Designing a minibinder against a molybdopterin synthase subunit

The starting design is a 64-residue minibinder that lays two helices and their connecting loop across strands and loops of its target, the molybdopterin synthase sulfur carrier subunit from Dictyosteliales. Every verdict on binding here comes from scoring a predicted structure, so neither structures nor outcomes are measured.

Target sequence: MSNQFKILLFAKVKEVIGKDSIFIDLPLDESTSFNLIRKLKHIYPQISSTLEVSLLAVNQEYISRDQDIKINSNDEIAIIPPVSGG

Starting design: SREERIVRSAAELVEMGYTFEEVADFVLGFNASAGPGESPEAIRALTEANLQEVRELLEERRAQ

A model of the two together, with the target as the first chain:
Amino acid sequence: MSNQFKILLFAKVKEVIGKDSIFIDLPLDESTSFNLIRKLKHIYPQISSTLEVSLLAVNQEYISRDQDIKINSNDEIAIIPPVSGG
Amino acid sequence: SREERIVRSAAELVEMGYTFEEVADFVLGFNASAGPGESPEAIRALTEANLQEVRELLEERRAQ
Repeated sequence: MSNQFKILLFAKVKEVIGKDSIFIDLPLDESTSFNLIRKLKHIYPQISSTLEVSLLAVNQEYISRDQDIKINSNDEIAIIPPVSGG
Repeated sequence: SREERIVRSAAELVEMGYTFEEVADFVLGFNASAGPGESPEAIRALTEANLQEVRELLEERRAQ
């Protein structure tokens, strides 16, 4: 069984992927922020380096990239790339 | 509230060095994702109100 997550995209990430949002499936026992980022890098290798330096927002709170948290299918998730030149 | 979190998180992006144009896009994106039941005009009006709240919050922080 799996959860589906809607990921809001902005700036460079939105431009490269060409969409305002995407959907990512994760197994129930792998529904964590680290696994989400790992799967995004796998599906979209062209944004992998940008993802490494992007902010992750869950329900309008910025989550440390050093912190692995559980995510649920009703969470609002966004990838916010760094300021230009970063 | 969600709206309060949007305003607070947007103000934090400005403090991190994002341009106001970038922050406006973030606020619009969060408001548009809230649900398909809102008209584009209502989403835009909410976004403009939220951005004004961001400006006011930042001015309050600068005055301290």

On the binder's first helix, R2 forms a salt bridge with target E76, R5 hydrogen-bonds to target Q60 and the N59 backbone, and S9, E12, L13 and M16 gather around target Y62. In the loop, Y18 rests against target L55 and the stretch from I80 to V83. On the second helix, D25 pairs with target K14, while F26, F30 and S33 cover a hydrophobic patch formed by target L8, F10, A78 and I80. All swaps are made in the binder, each on the best design so far, called the baseline.

Q: What happens with F to L at position 30 and S to N at position 33, both on the second helix?

A: The modelled interface improves. L30 only grazes the target, giving up the phenylalanine's packing against target L8 and A78. N33 keeps the serine's contacts with target L8 and E76 and adds a hydrogen bond to target K6. An amide can both donate and accept hydrogen bonds, which may suit a spot between lysine and glutamate, though neither swap is tested alone. Both enter the baseline.

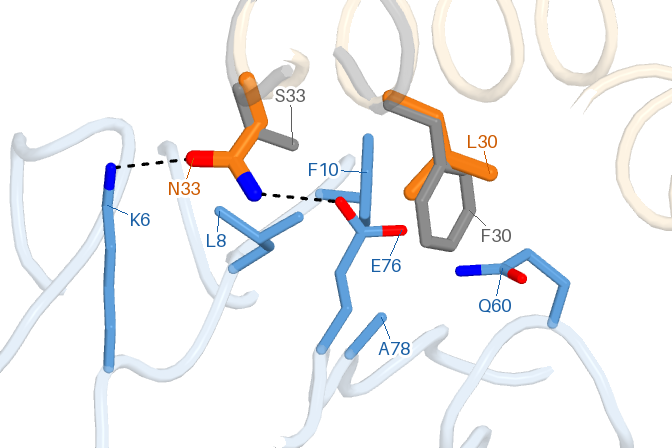
S to N at 33 and F to L at 30, with old side chains gray, new ones orange, and target K6, L8, F10, Q60, E76 and A78 blue. Here and below, any dashes link polar atoms that lie close in one sampled model; the text follows the consensus of the predictions, so the two can differ.

Q: How does the first helix take I to Q at position 6 and E to W at position 12?

A: This candidate scores far below the baseline. Q6 settles against target Q60, and W12 reaches target L55 as well as Y62. However, R5 loses its hydrogen bond to target Q60, and target Y62 loses its backbone hydrogen bond with binder S9 and its packing with binder M16. The bulky indole may unsettle its neighbors.

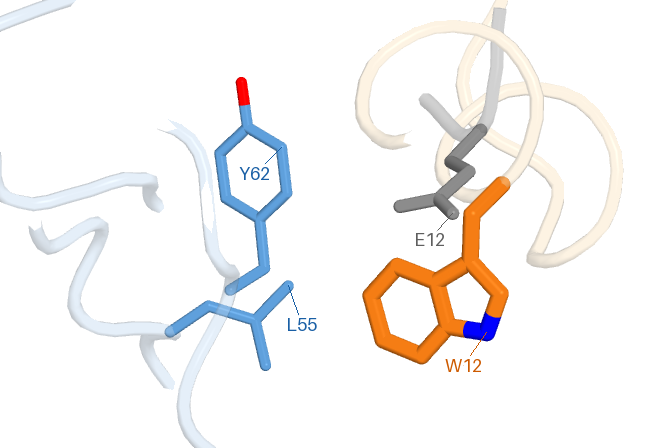
E to W at 12, beside target L55 and Y62.

Q: What about R to K at position 2, L to V at position 13 and N to D at position 33?

A: By the model, the candidate is far less likely to bind. It has no reliable placement, so only the old contacts offer clues. Shorter side chains might weaken the salt bridge from R2 to target E76 and the packing of L13 on target Y62, while D33 would put an acid near that same glutamate.

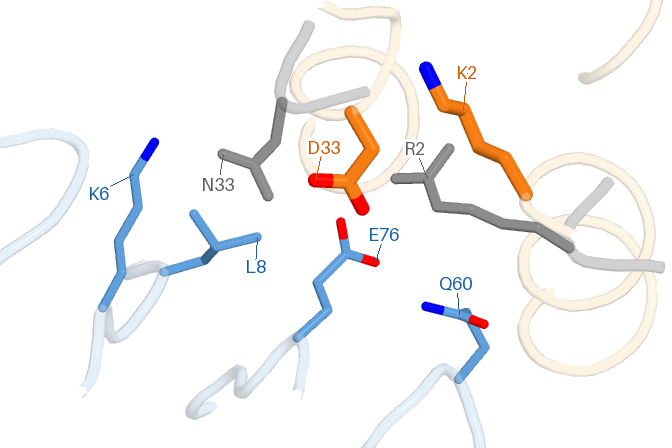
N to D at 33 and R to K at 2, laid onto the earlier pose, with target K6, L8, Q60 and E76.

Q: Suppose we take S to E at position 9 and N to W at position 33, one on each helix?

A: The modelled interface deteriorates sharply. E9 keeps the serine's contacts with target Y62 and also meets target Q60. W33 lies against target K6, D75 and E76, but without the asparagine's hydrogen bonds, and R5 lets go of the target's N59 backbone. Trading polar bonds for a large ring among charged residues plausibly contributes.

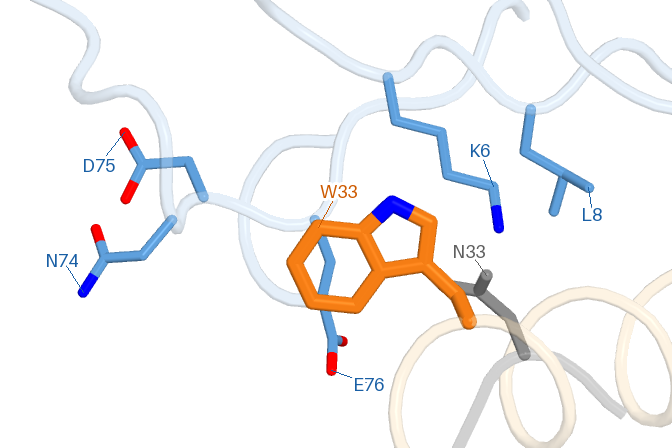
N to W at 33, with target K6, L8, N74, D75 and E76.

Q: Where do S to K at position 9 and E to T at position 12 lead?

A: Binding is predicted to be much weaker, and the model cannot place the binder with confidence. Both original residues touch target Y62. Lysine may crowd that ring, and threonine tends to suit a helix less well than glutamate, but these are inferences.

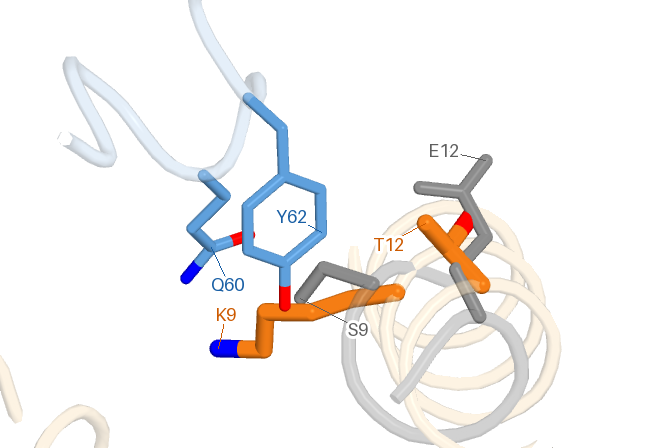
S to K at 9 and E to T at 12, near target Q60 and Y62.

Q: What would you expect from I to N at position 6, S to L at position 9 and F to N at position 26?

A: The combination is computed to be highly unfavorable, with no dependable pose. In the baseline, I6 only brushes target Q60, S9 sits against target Y62, and F26 covers target F10 and I80. A small amide probably cannot replace that hydrophobic cover, and leucine may be too large at position 9.

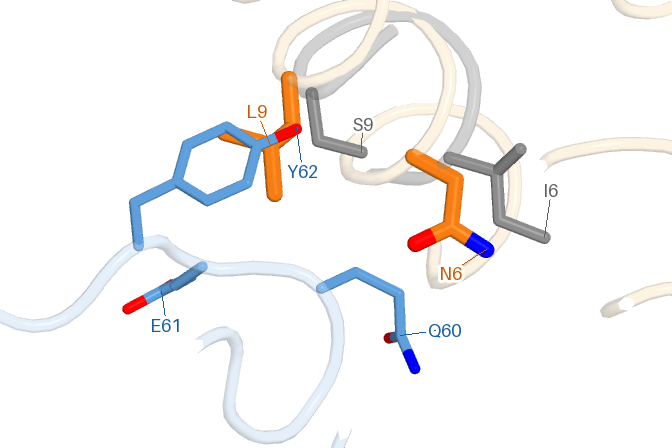
S to L at 9 and I to N at 6, laid onto the earlier pose, with target Q60, E61 and Y62.

Q: And E to K at position 12, L to F at position 30 and N to A at position 33?

A: The candidate scores below the baseline. K12 still leans on target Y62, and F30 regains target L8 and A78. A33 keeps its contact with target L8 but cannot make the side-chain hydrogen bonds to target K6 and E76, while M16 slips off target Y62. The recovered packing apparently does not repay these losses.

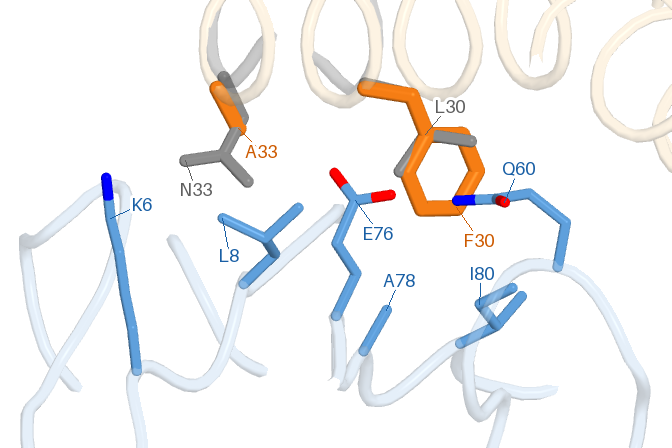
L to F at 30 and N to A at 33, among target K6, L8, Q60, E76, A78 and I80.

Q: What follows from I to V at position 6, V to A at position 7 and D to E at position 25?

A: The design is predicted to bind more weakly. Position 6 still only skims target Q60, and position 7 has no lasting target contact either way. E25 keeps the charge but loses the salt bridge to target K14, and N33 loses its hydrogen bond to target E76. Either loss could matter, and preserving a charge need not preserve its geometry.

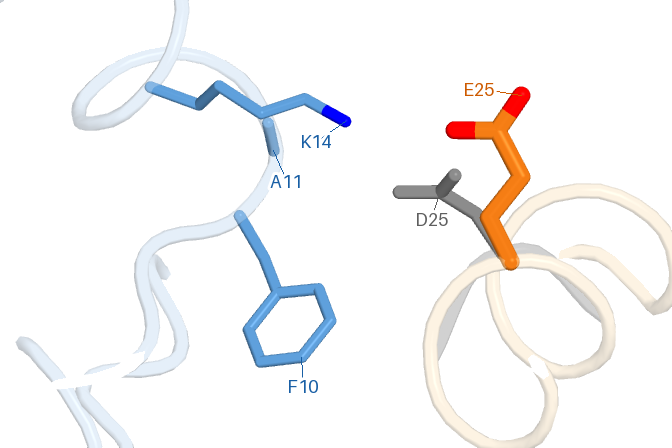
D to E at 25, beside target F10, A11 and K14.

Q: How do R to N at position 5, L to Y at position 13 and F to H at position 26 fare?

A: They make binding far less likely, by the model, and no trustworthy pose emerges. Asparagine may fall short of the arginine's partners, target N59 and Q60. Tyrosine adds bulk where leucine meets target Y62, and histidine offers a more polar ring to target F10 and I80. Their effects cannot be separated.

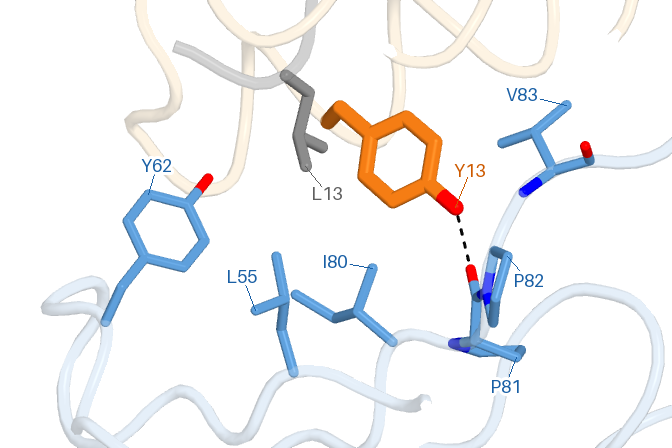
L to Y at 13, with target L55, Y62, I80, P81, P82 and V83.

Q: What comes of I to V at position 6, S to A at position 9 and G to M at position 29?

A: This candidate is predicted to bind more tightly. V6 remains marginal at target Q60, and A9 keeps the packing and backbone hydrogen bond with target Y62. On the second helix, where glycine hardly reaches target F10, M29 lies across target L8 and F10. Binder L13 and Y18 also gain contact with that phenylalanine, although Y18 leaves target L55, I80 and P82. Fuller hydrophobic cover and better helix-forming residues may both help, but the credit belongs to the set. All three swaps join the baseline.

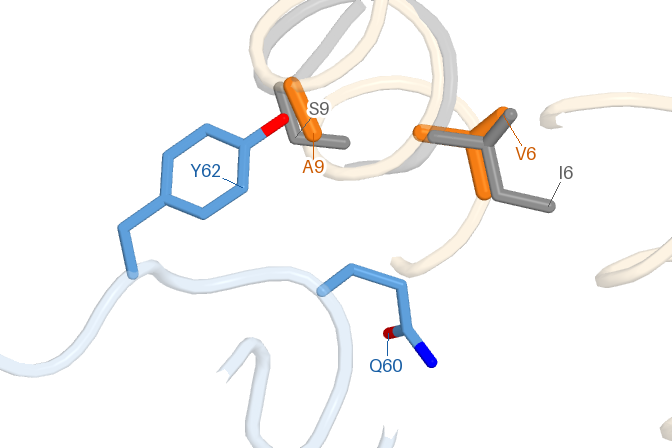
S to A at 9 and I to V at 6, near target Q60 and Y62.

Q: What do Y to F at position 18, in the loop, and F to M at position 20, on the second helix, do?

A: The candidate scores about level with the baseline, which stays. F18 loses the tyrosine's hydrogen bond to the target's P81 backbone, keeps target F10 and V83, and exchanges target A11 for I80. Position 20 makes no consistent target contact before or after. The ring seems to matter more than its hydroxyl.

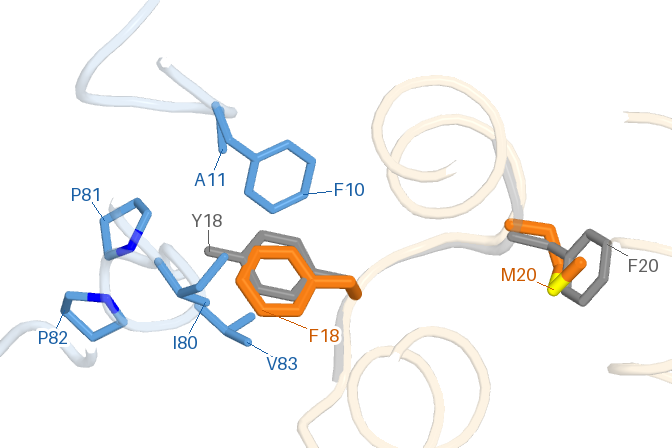
Y to F at 18 and F to M at 20, with target F10, A11, I80, P81, P82 and V83.

Q: Suppose the second helix gets E to D at position 22 and N to S at position 33?

A: The modelled interface deteriorates. D22 contacts target F10 more fully than glutamate does, and S33 keeps the hydrogen bond to target K6 and the packing on target L8. L30 loses touch with target E76, but the contacts do not clearly explain the decline.

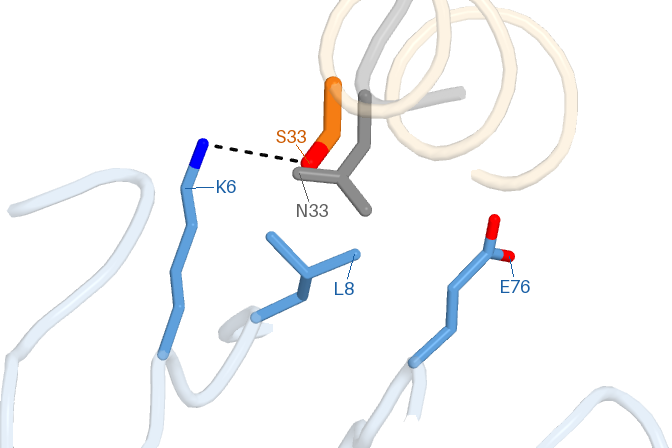
N to S at 33, beside target K6, L8 and E76.

Q: What if Y to F at position 18 comes with E to D at position 21?

A: Predicted binding is essentially unchanged, and the baseline stands. F18 again rests on target F10, I80 and V83 without the tyrosine's hydrogen bond. Neither acid at position 21, on the second helix, steadily engages the target.

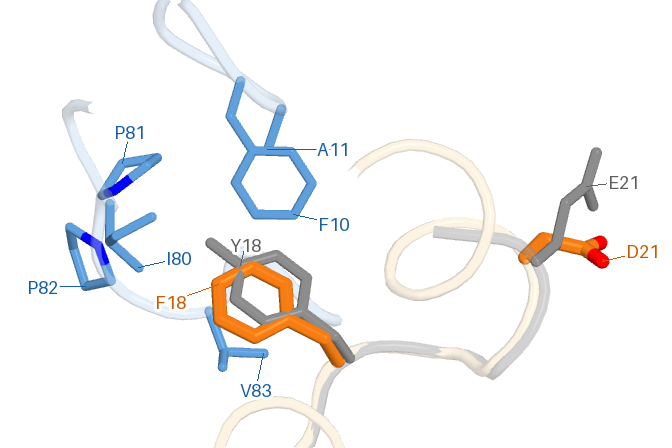
Y to F at 18 and E to D at 21, with target F10, A11, I80, P81, P82 and V83.

Q: And A to G at position 10, on the first helix, together with Y to F at position 18?

A: The pair is computed to be roughly neutral and is not kept. Alanine and glycine both merely brush target Y62, and F18 repeats its packing, further suggesting that the hydroxyl is dispensable.

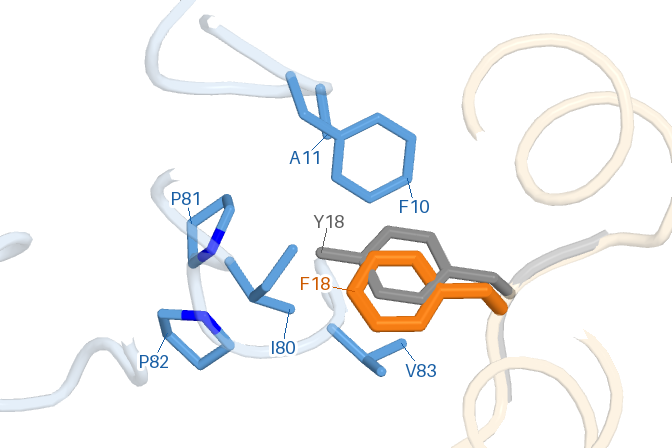
Y to F at 18, among target F10, A11, I80, P81, P82 and V83.

Q: How about L to M at position 30 and N to D at position 33?

A: The candidate scores far below the baseline. Position 30 shifts its contact from target E76 to Q60. D33 turns the hydrogen bond with target K6 into a salt bridge, but also brings its negative charge close to target E76. That repulsion may outweigh the new pairing, although M30 could share the blame.

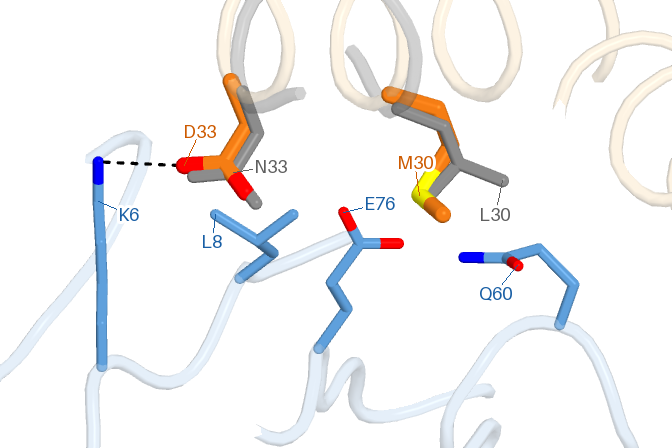
N to D at 33 and L to M at 30, with target K6, L8, Q60 and E76.

Q: What results from G to M at position 17, in the loop, and N to E at position 33?

A: Much weaker binding is predicted, with no convincing placement. G17 lies at the edge of target V83, and replacing a glycine may strain the loop. E33 puts an acid where asparagine meets target K6 and L8, so repulsion from nearby target E76 is again plausible.

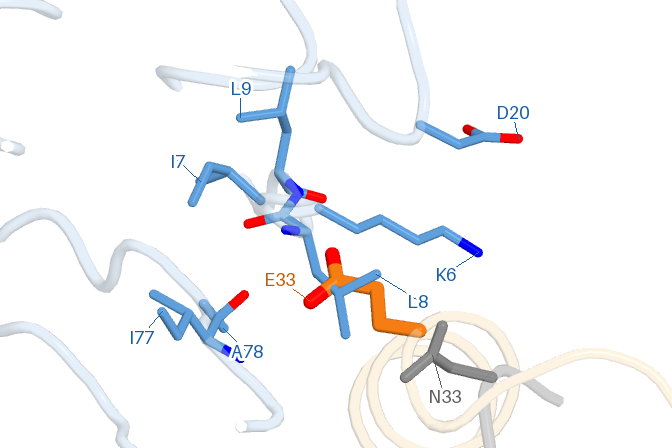
N to E at 33, laid onto the earlier pose, with target K6, I7, L8, L9, D20, I77 and A78.

The best design overall is the tenth candidate, carrying V6, A9, M29, L30 and N33. It scores far above the starting design, and its interface is predicted with confidence.

Final design: SREERVVRAAAELVEMGYTFEEVADFVLMLNANAGPGESPEAIRALTEANLQEVRELLEERRAQ

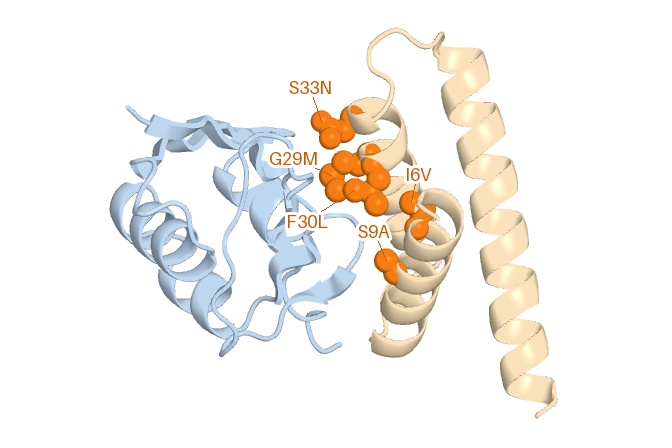
The final complex, with the target pale blue, the binder pale orange, and side chains that differ from the start as orange spheres.

The predictions favor a hydrophobic center with polar edges. Binder L13, Y18, F26 and M29 surround target F10, with F26 extending to target I80 and M29 to target L8. Tyrosine and phenylalanine serve about equally at position 18. Against target Y62, the favored arrangement is a small residue at binder position 9, supported by E12 and M16. At the edges, binder R2 pairs with target E76, R5 hydrogen-bonds to target N59 and Q60, and the neutral amide of N33 reaches target K6.

The predictions disfavor candidates with an acid or tryptophan at position 33, a large side chain at 9, tryptophan at 12, a polar residue at 26, or replacements for the arginines at 2 and 5. Because these swaps always come with others, each warning remains an inference about the individual position.